Mutating a nanobody against a DUF4279 domain-containing protein

Target, a DUF4279 domain-containing protein from the Telluria group: MDHIIKVCFVLIGTEMLPAEISQKTGISPSREFRRGERNAAKDLPRQNIWALDSDLESDEVLEHWNKLKPVLNGARDTIREIAKSGAAKFTVVIESQHRLPSIIIPSSMAEFAGFVNAVIDIDHLQ

Starting nanobody, numbered sequentially rather than by an antibody scheme: DVQLQESGGGLVQAGGSLRLSCAASGSLSSMYAVGWWRQAPGKEREFVARINSGGDTYLADSVKGRFTISIDSAENTLALQMNRLKPEDTAVYYCFALGRNDYWGQGTQVTVSS

Folding the sequences together gives this model.
Amino acid sequence: MDHIIKVCFVLIGTEMLPAEISQKTGISPSREFRRGERNAAKDLPRQNIWALDSDLESDEVLEHWNKLKPVLNGARDTIREIAKSGAAKFTVVIESQHRLPSIIIPSSMAEFAGFVNAVIDIDHLQ
Amino acid sequence: DVQLQESGGGLVQAGGSLRLSCAASGSLSSMYAVGWWRQAPGKEREFVARINSGGDTYLADSVKGRFTISIDSAENTLALQMNRLKPEDTAVYYCFALGRNDYWGQGTQVTVSS
Repeated sequence: MDHIIKVCFVLIGTEMLPAEISQKTGISPSREFRRGERNAAKDLPRQNIWALDSDLESDEVLEHWNKLKPVLNGARDTIREIAKSGAAKFTVVIESQHRLPSIIIPSSMAEFAGFVNAVIDIDHLQ
Repeated sequence: DVQLQESGGGLVQAGGSLRLSCAASGSLSSMYAVGWWRQAPGKEREFVARINSGGDTYLADSVKGRFTISIDSAENTLALQMNRLKPEDTAVYYCFALGRNDYWGQGTQVTVSS
């Protein structure tokens, strides 16, 4: 494996607090932070953050998506409504010491992203 | 870095209208969401309106039915149409973009006289 891919789905800046997102979706997130939770005086983090990681060792986005898909699809209507007050995104992180790999975004991942109005944000780390 | 610049503020009588505009140095369509916040003297900054990458809009209850938010992708500008203005709408209005970082404009003053 010449590179590492990480995929997570994120709801950010929502009016709904992360704990309530977990309750409404029925999903246990990988990370949740309320605005200001870490440092209220500096307003950090500056946005509510709710994130679900695939938490998988794979260099193919499809395998990450196949792990996330059943969980996210089960709550897709709820996620769409929650995202309206903030933003939704997929973050695809690519860690490579050498030439950057091509990546393939599965069509069903793109369809889900479109349904919840999520951005697909690809981040290359070196 | 994205730089945001507001325009269109000013003095208007209650019941009047104003249209705010926000020009951006980077693509607004690549942001997760863009919107408007405001801050009245002696008060904390409060949310006004937001539009996400899919075109969904969300407005604070206090402005619903009176304000409209829109993006002009060709001009790369964000607009806030403010109708039926009230003295309570008096504030500095800030353009805001949520991307990998938070970007804020300098603000434009809106004053609504009775």

Every structure here was modeled, and every statement about binding is a prediction from those models, not a measurement.

The first variant changed the binder's Ser53 to Leu and Arg100 to His. Ser53, in CDR2, had hydrogen-bonded to the backbone of target Asn117. Arg100, in CDR3, had formed a salt bridge with target Asp121 and a hydrogen bond to the Ile122 backbone. The variant's predicted affinity decreased sharply. It could not be placed reliably on the target, and the effects of the two mutations could not be separated.

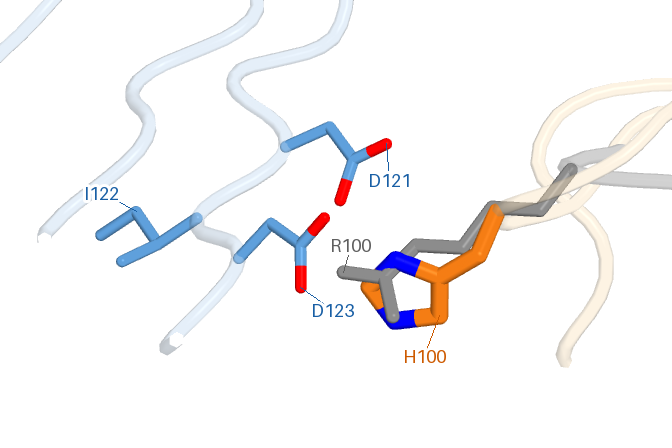
Arg100 to His near target Asp121, Ile122 and Asp123, with the old side chain gray, the new one orange and target residues blue. These views use one predicted model apiece and draw its polar contacts as dashes; a bond that most other predictions lack is treated as absent in the text.

Next came Tyr58 to Ser in CDR2 with Leu98 to Phe in CDR3. Tyr58 had hydrogen-bonded to target Glu15 and rested against Glu15 and Ser85, while Leu98 lay against target Ile12 and Gln47. With both mutations, affinity was expected to fall steeply. No dependable complex emerged; lost contact at position 58 or crowding at 98 could have been responsible.

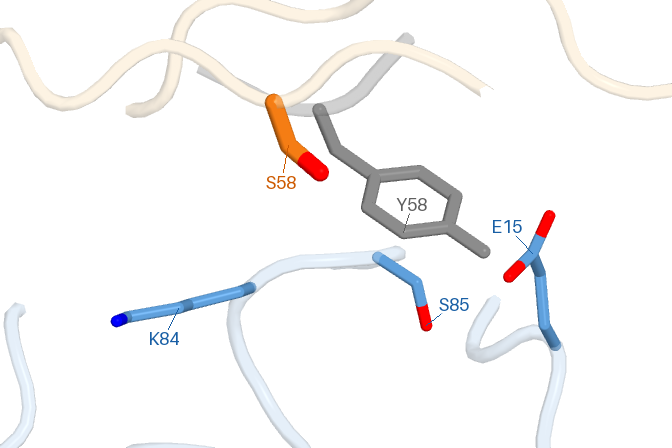
Tyr58 to Ser near target Glu15, Lys84 and Ser85.

Tyr32 to His was tried alone. This CDR1 tyrosine had hydrogen-bonded to target Lys89 and Asp121 and leaned on Lys89 and Val119. Predicted affinity was greatly diminished versus the parent, still the starting design. The binding mode became uncertain, perhaps because the smaller ring could not both cover these strand residues and reach Asp121.

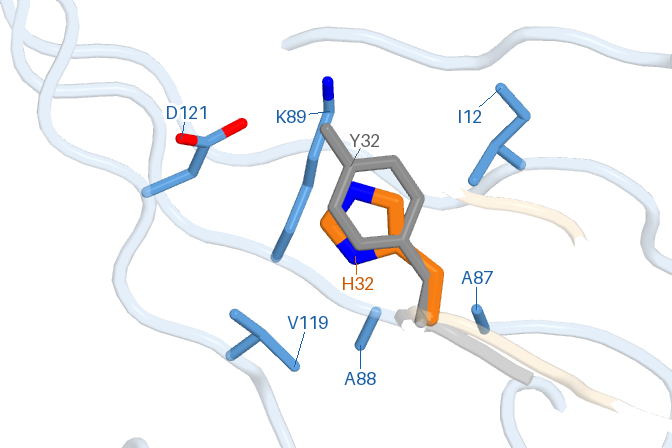
Tyr32 to His, overlaid on the parent's pose, with target Ile12, Lys89, Val119 and Asp121.

Arg100 to Gly removed the side chain that had paired with target Asp121. The complex was predicted to be far less stable, and the model found no convincing arrangement. This single mutation suggested that the salt bridge was an anchor, although glycine may also have loosened the loop.

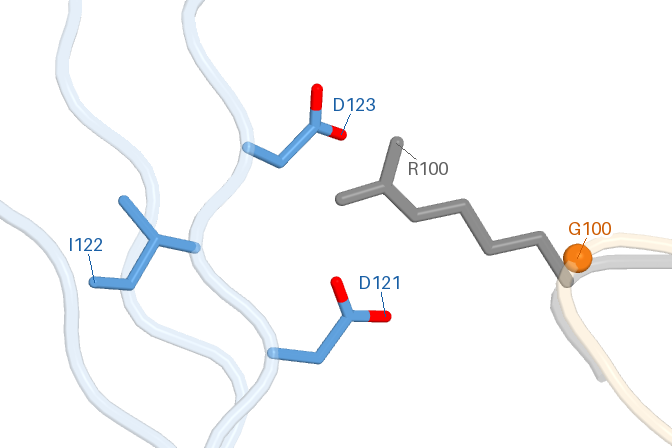
Arg100 to Gly, overlaid on the parent's pose, with target Asp121, Ile122 and Asp123.

Asn52 to Ser was combined with Arg100 to Asn. Asn52, in CDR2, had only grazed target Ala83, Lys84, Gly86 and Asn117, whereas Arg100 held Asp121. Computed affinity dropped heavily, with no trustworthy pose. Short, neutral asparagine cannot form a salt bridge, a plausible cause that this pair did not isolate.

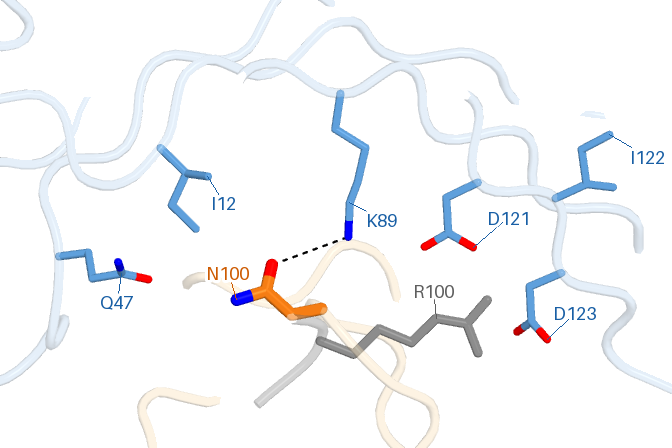
Arg100 to Asn near target Lys89, Asp121, Ile122 and Asp123.

Tyr32 to Asp replaced the ring beside target Lys89, Val119 and Asp121 with a short acid. A binder carrying it was predicted to lose much of its affinity. Its placement was unresolved. Any attraction to Lys89 presumably failed to offset the missing ring and a negative charge near Asp121.

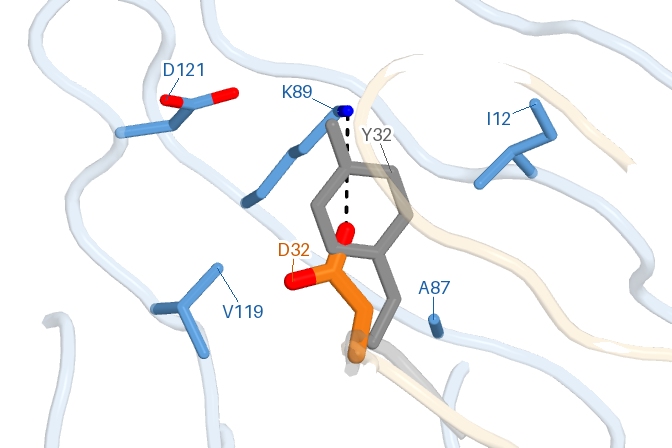
Tyr32 to Asp near target Ile12, Lys89, Val119 and Asp121.

Asn52 to Ile was paired with Arg100 to Gly, altering a marginal contact near target Asn117 and the partner of Asp121. Modeled affinity ended far below the parent's, without a reliable pose. Gly100 alone had done the same, so little was learned about Ile52.

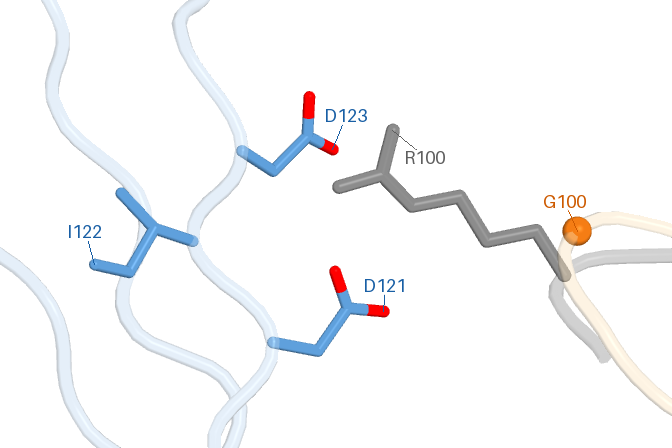
Arg100 to Gly, overlaid on the parent's pose, with target Asp121, Ile122 and Asp123.

Tyr32 to Gln put a flexible amide where the ring had met target Lys89, Val119 and Asp121. The modeled complex was much less stable, and its geometry was uncertain. Together with His and Asp, this implied that polarity alone could not replace tyrosine's broad ring and long reach.

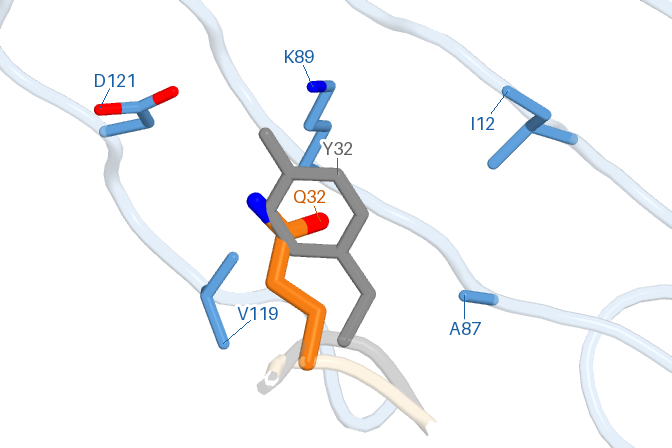
Tyr32 to Gln near target Ile12, Lys89, Val119 and Asp121.

Ser53 to Gln lengthened the residue that had bonded to the backbone of target Asn117. Predicted affinity was roughly maintained, and the parent stayed. Gln53 gave up that bond and settled against target Val119, apparently an even trade.

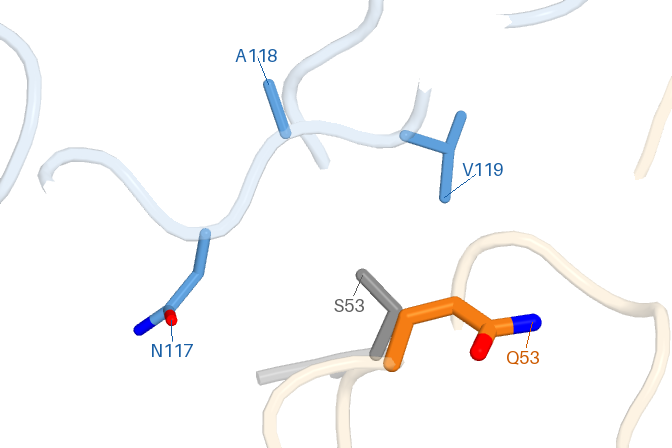
Ser53 to Gln near target Asn117, Ala118 and Val119.

Arg100 to Tyr came with Asp102 to Thr, both in CDR3. Arg100 had engaged target Asp121 and Ile122, while Asp102 only brushed Arg46 and Gln47. With this pair, affinity was expected to fall a long way. No credible pose was found. Tyrosine offered bulk without positive charge, though Thr102 may have contributed too.

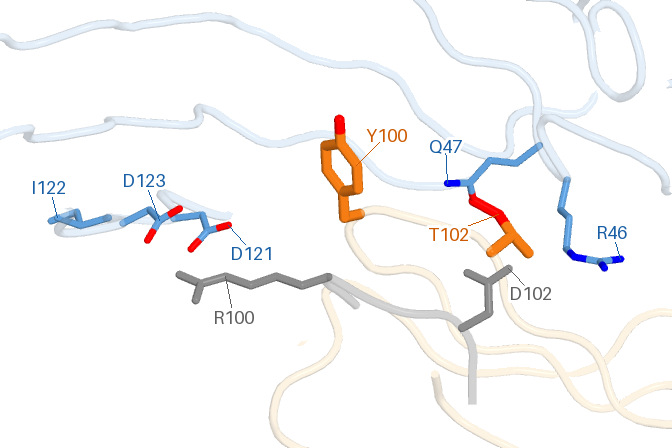
Arg100 to Tyr and Asp102 to Thr near target Arg46, Gln47, Asp121 and Ile122.

Asp56 to Ser was joined to Arg100 to Gly. Asp56, in CDR2, had touched target Lys84 and hydrogen-bonded to Asn117, and Arg100 had paired with Asp121. Predicted affinity was severely diminished versus the parent. The complex was again ill defined, which Gly100 sufficed to explain.

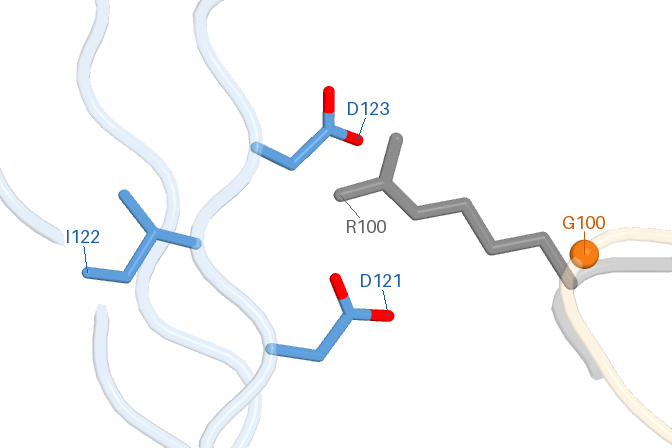
Arg100 to Gly, overlaid on the parent's pose, with target Asp121, Ile122 and Asp123.

Arg50 to Ser shortened a CDR2 residue that had hydrogen-bonded to the backbones of target Gly13 and Ser85 and pressed against Ser85 and Gly86. The complex was predicted to be more stable, and this variant became the parent. Ser50 bonded to the backbone of target Lys84, and the binder's framework Phe47 gained contact with Glu15 and Ser85. Binder Tyr32 lost its hydrogen bond to target Lys89, and Tyr58 no longer rested on Glu15. The smaller residue probably let the framework sit closer to the target.

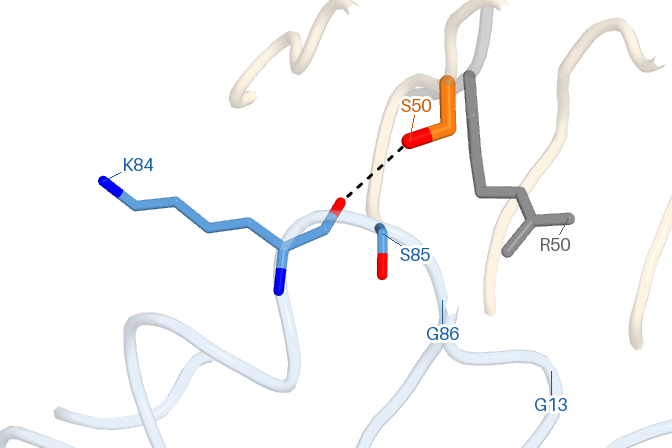
Arg50 to Ser near target Gly13, Lys84, Ser85 and Gly86.

Leu98 to Gly and Arg100 to Gly were made on the Ser50 parent. Leu98 had lain against target Ile12 and Gln47, and Arg100 had engaged Asp121 and Ile122. Computed affinity decreased drastically, and no pose was dependable. Given the earlier Gly100 result, the cost of losing Leu98 remained unknown.

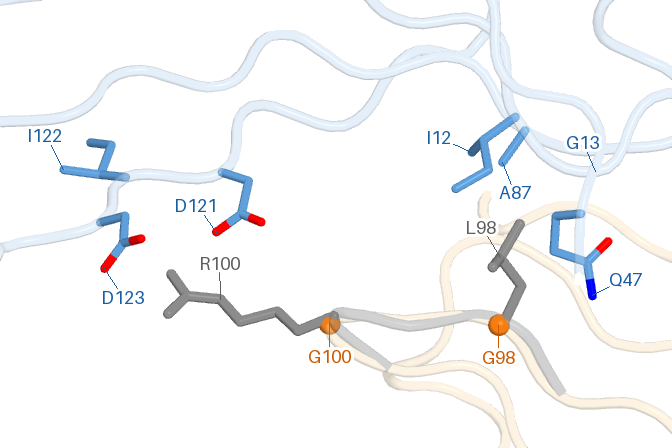
Leu98 to Gly and Arg100 to Gly, overlaid on the parent's pose, with target Ile12, Gln47, Asp121 and Ile122.

Ser50 to Arg was combined with Arg100 to Tyr, changing the partners of the target's Lys84 backbone and Asp121. A binder with both was expected to bind far more weakly, and it could not be positioned with confidence. The starting design had held a pose with Arg50 and differed only at position 100, which pointed to Tyr100.

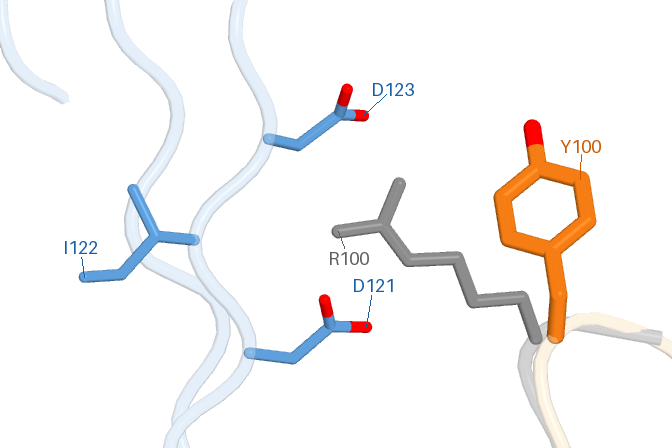
Arg100 to Tyr, overlaid on the parent's pose, with target Asp121, Ile122 and Asp123.

Tyr58 to Glu came with Phe96 to Ser. In this parent Tyr58 rested on target Lys84 and Ser85, while Phe96, in CDR3, had no lasting target contact. Predicted affinity was about level with the parent's, and neither mutation was kept. Glu58 formed a salt bridge with Lys84. Binder Tyr32 regained its bond to target Lys89, and Trp37 and the Phe47 backbone engaged target Glu15, but Ser53 lost its bond to Asn117. Gains and losses seemed to cancel.

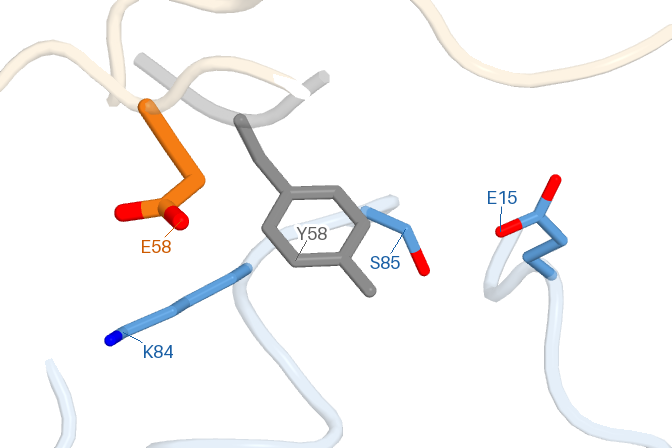
Tyr58 to Glu near target Glu15, Lys84 and Ser85.

The same positions were then changed differently: Tyr58 to Lys, beside target Lys84 and Ser85, and Phe96 to Leu, out of steady contact. The modeled complex was more stable, and both mutations were carried forward. Lys58 kept those neighbors and formed a salt bridge with target Glu81, while Leu96 made no regular contact. Binder Trp37 met target Thr14, Ser50 met Ser85, and Asn52 bonded to Asn117. Ser53 and Asp56 lost their bonds to Asn117, and Arg100 lay less closely against Asp121. Lysine's length and charge may have suited this helix, but an indirect effect of Leu96 was equally possible.

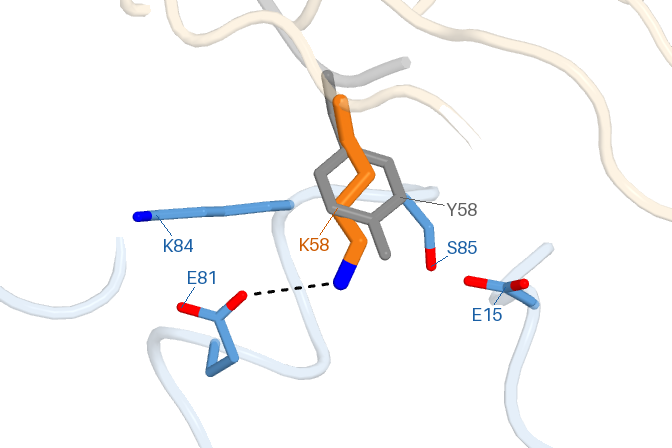
Tyr58 to Lys near target Glu15, Glu81, Lys84 and Ser85.

Asn101 to Asp and Asp102 to Ser were made together in CDR3. Asn101 had no persistent target contact, while Asp102 by now touched and hydrogen-bonded to target Gln47. Predicted affinity increased, and this variant became the parent. Ser102 kept the hydrogen bond, and Asp101 remained out of steady contact. Binder Tyr32 gained contact with target Ile12, and Leu98 with Gly13. The loop may have seated better, though neither mutation could be credited alone.

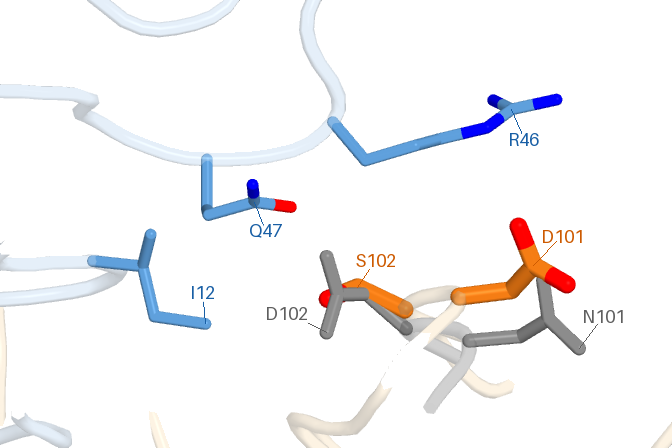
Asn101 to Asp and Asp102 to Ser near target Ile12, Arg46 and Gln47.

Ala33 to Glu enlarged a CDR1 residue that had lightly touched target Gly86 and Ala87. With it, affinity was expected to fall sharply, and the parent was retained. No reliable complex formed in the model, probably because a long, charged side chain had little room there.

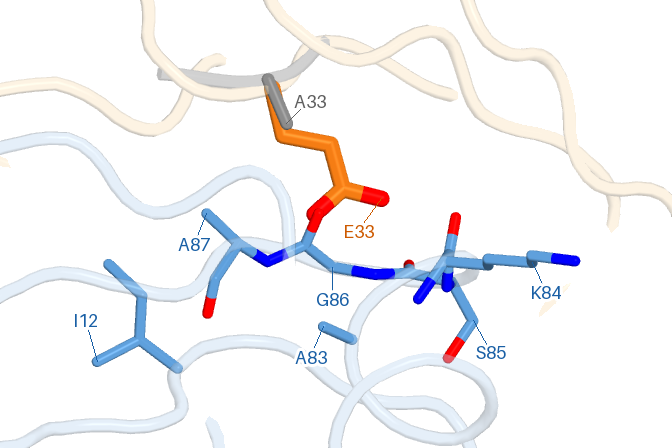
Ala33 to Glu, overlaid on the parent's pose, with target Ile12, Ser85, Gly86 and Ala87.

The best design carried Arg50 to Ser, Tyr58 to Lys, Phe96 to Leu, Asn101 to Asp and Asp102 to Ser. It was predicted to bind far better than the start, with a confidently modeled interface.

Final nanobody: DVQLQESGGGLVQAGGSLRLSCAASGSLSSMYAVGWWRQAPGKEREFVASINSGGDTKLADSVKGRFTISIDSAENTLALQMNRLKPEDTAVYYCLALGRDSYWGQGTQVTVSS

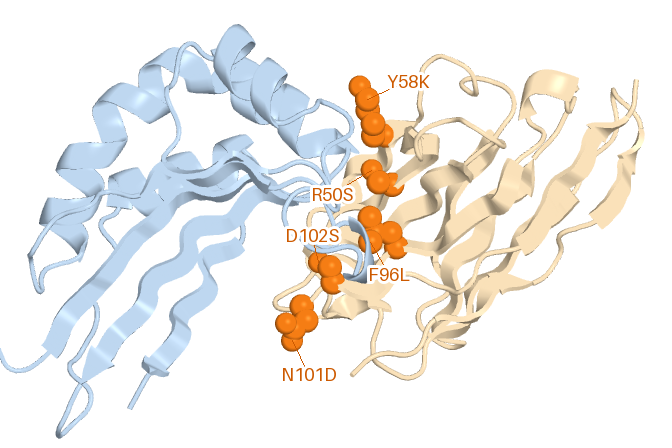
The final complex, with the target pale blue, the binder pale orange and side chains that differ from the start as orange spheres.

The predictions favored a binder that met target Asp121 with the long, positive Arg100 and with Tyr32, whose ring also covered Ile12, Lys89 and Val119. Every variant replacing either fared far worse. Aliphatic Leu98 lay across target Ile12, Gly13, Gln47 and Gly86, although it was never tested alone.

At target Lys84 and Ser85, the models preferred a small polar residue at binder position 50 and accepted long charged ones at 58. Lysine there was part of a gain, although its salt bridge to Glu81 was not evident in the final model. Binder Ser102 and Asp56 supplied hydrogen bonds to target Gln47 and Asn117. Framework aromatics completed the interface, with Trp37 on target Thr14 and Glu15, Phe47 on Glu15 and Ser85, and Trp104 on Arg35 and Arg46. Binder Arg45 sat close to the like-charged target Arg35, an untested possible strain. Overall, the predictions favored keeping Tyr32 and Arg100 and avoiding a bulky arginine at position 50 or a long acid at 33.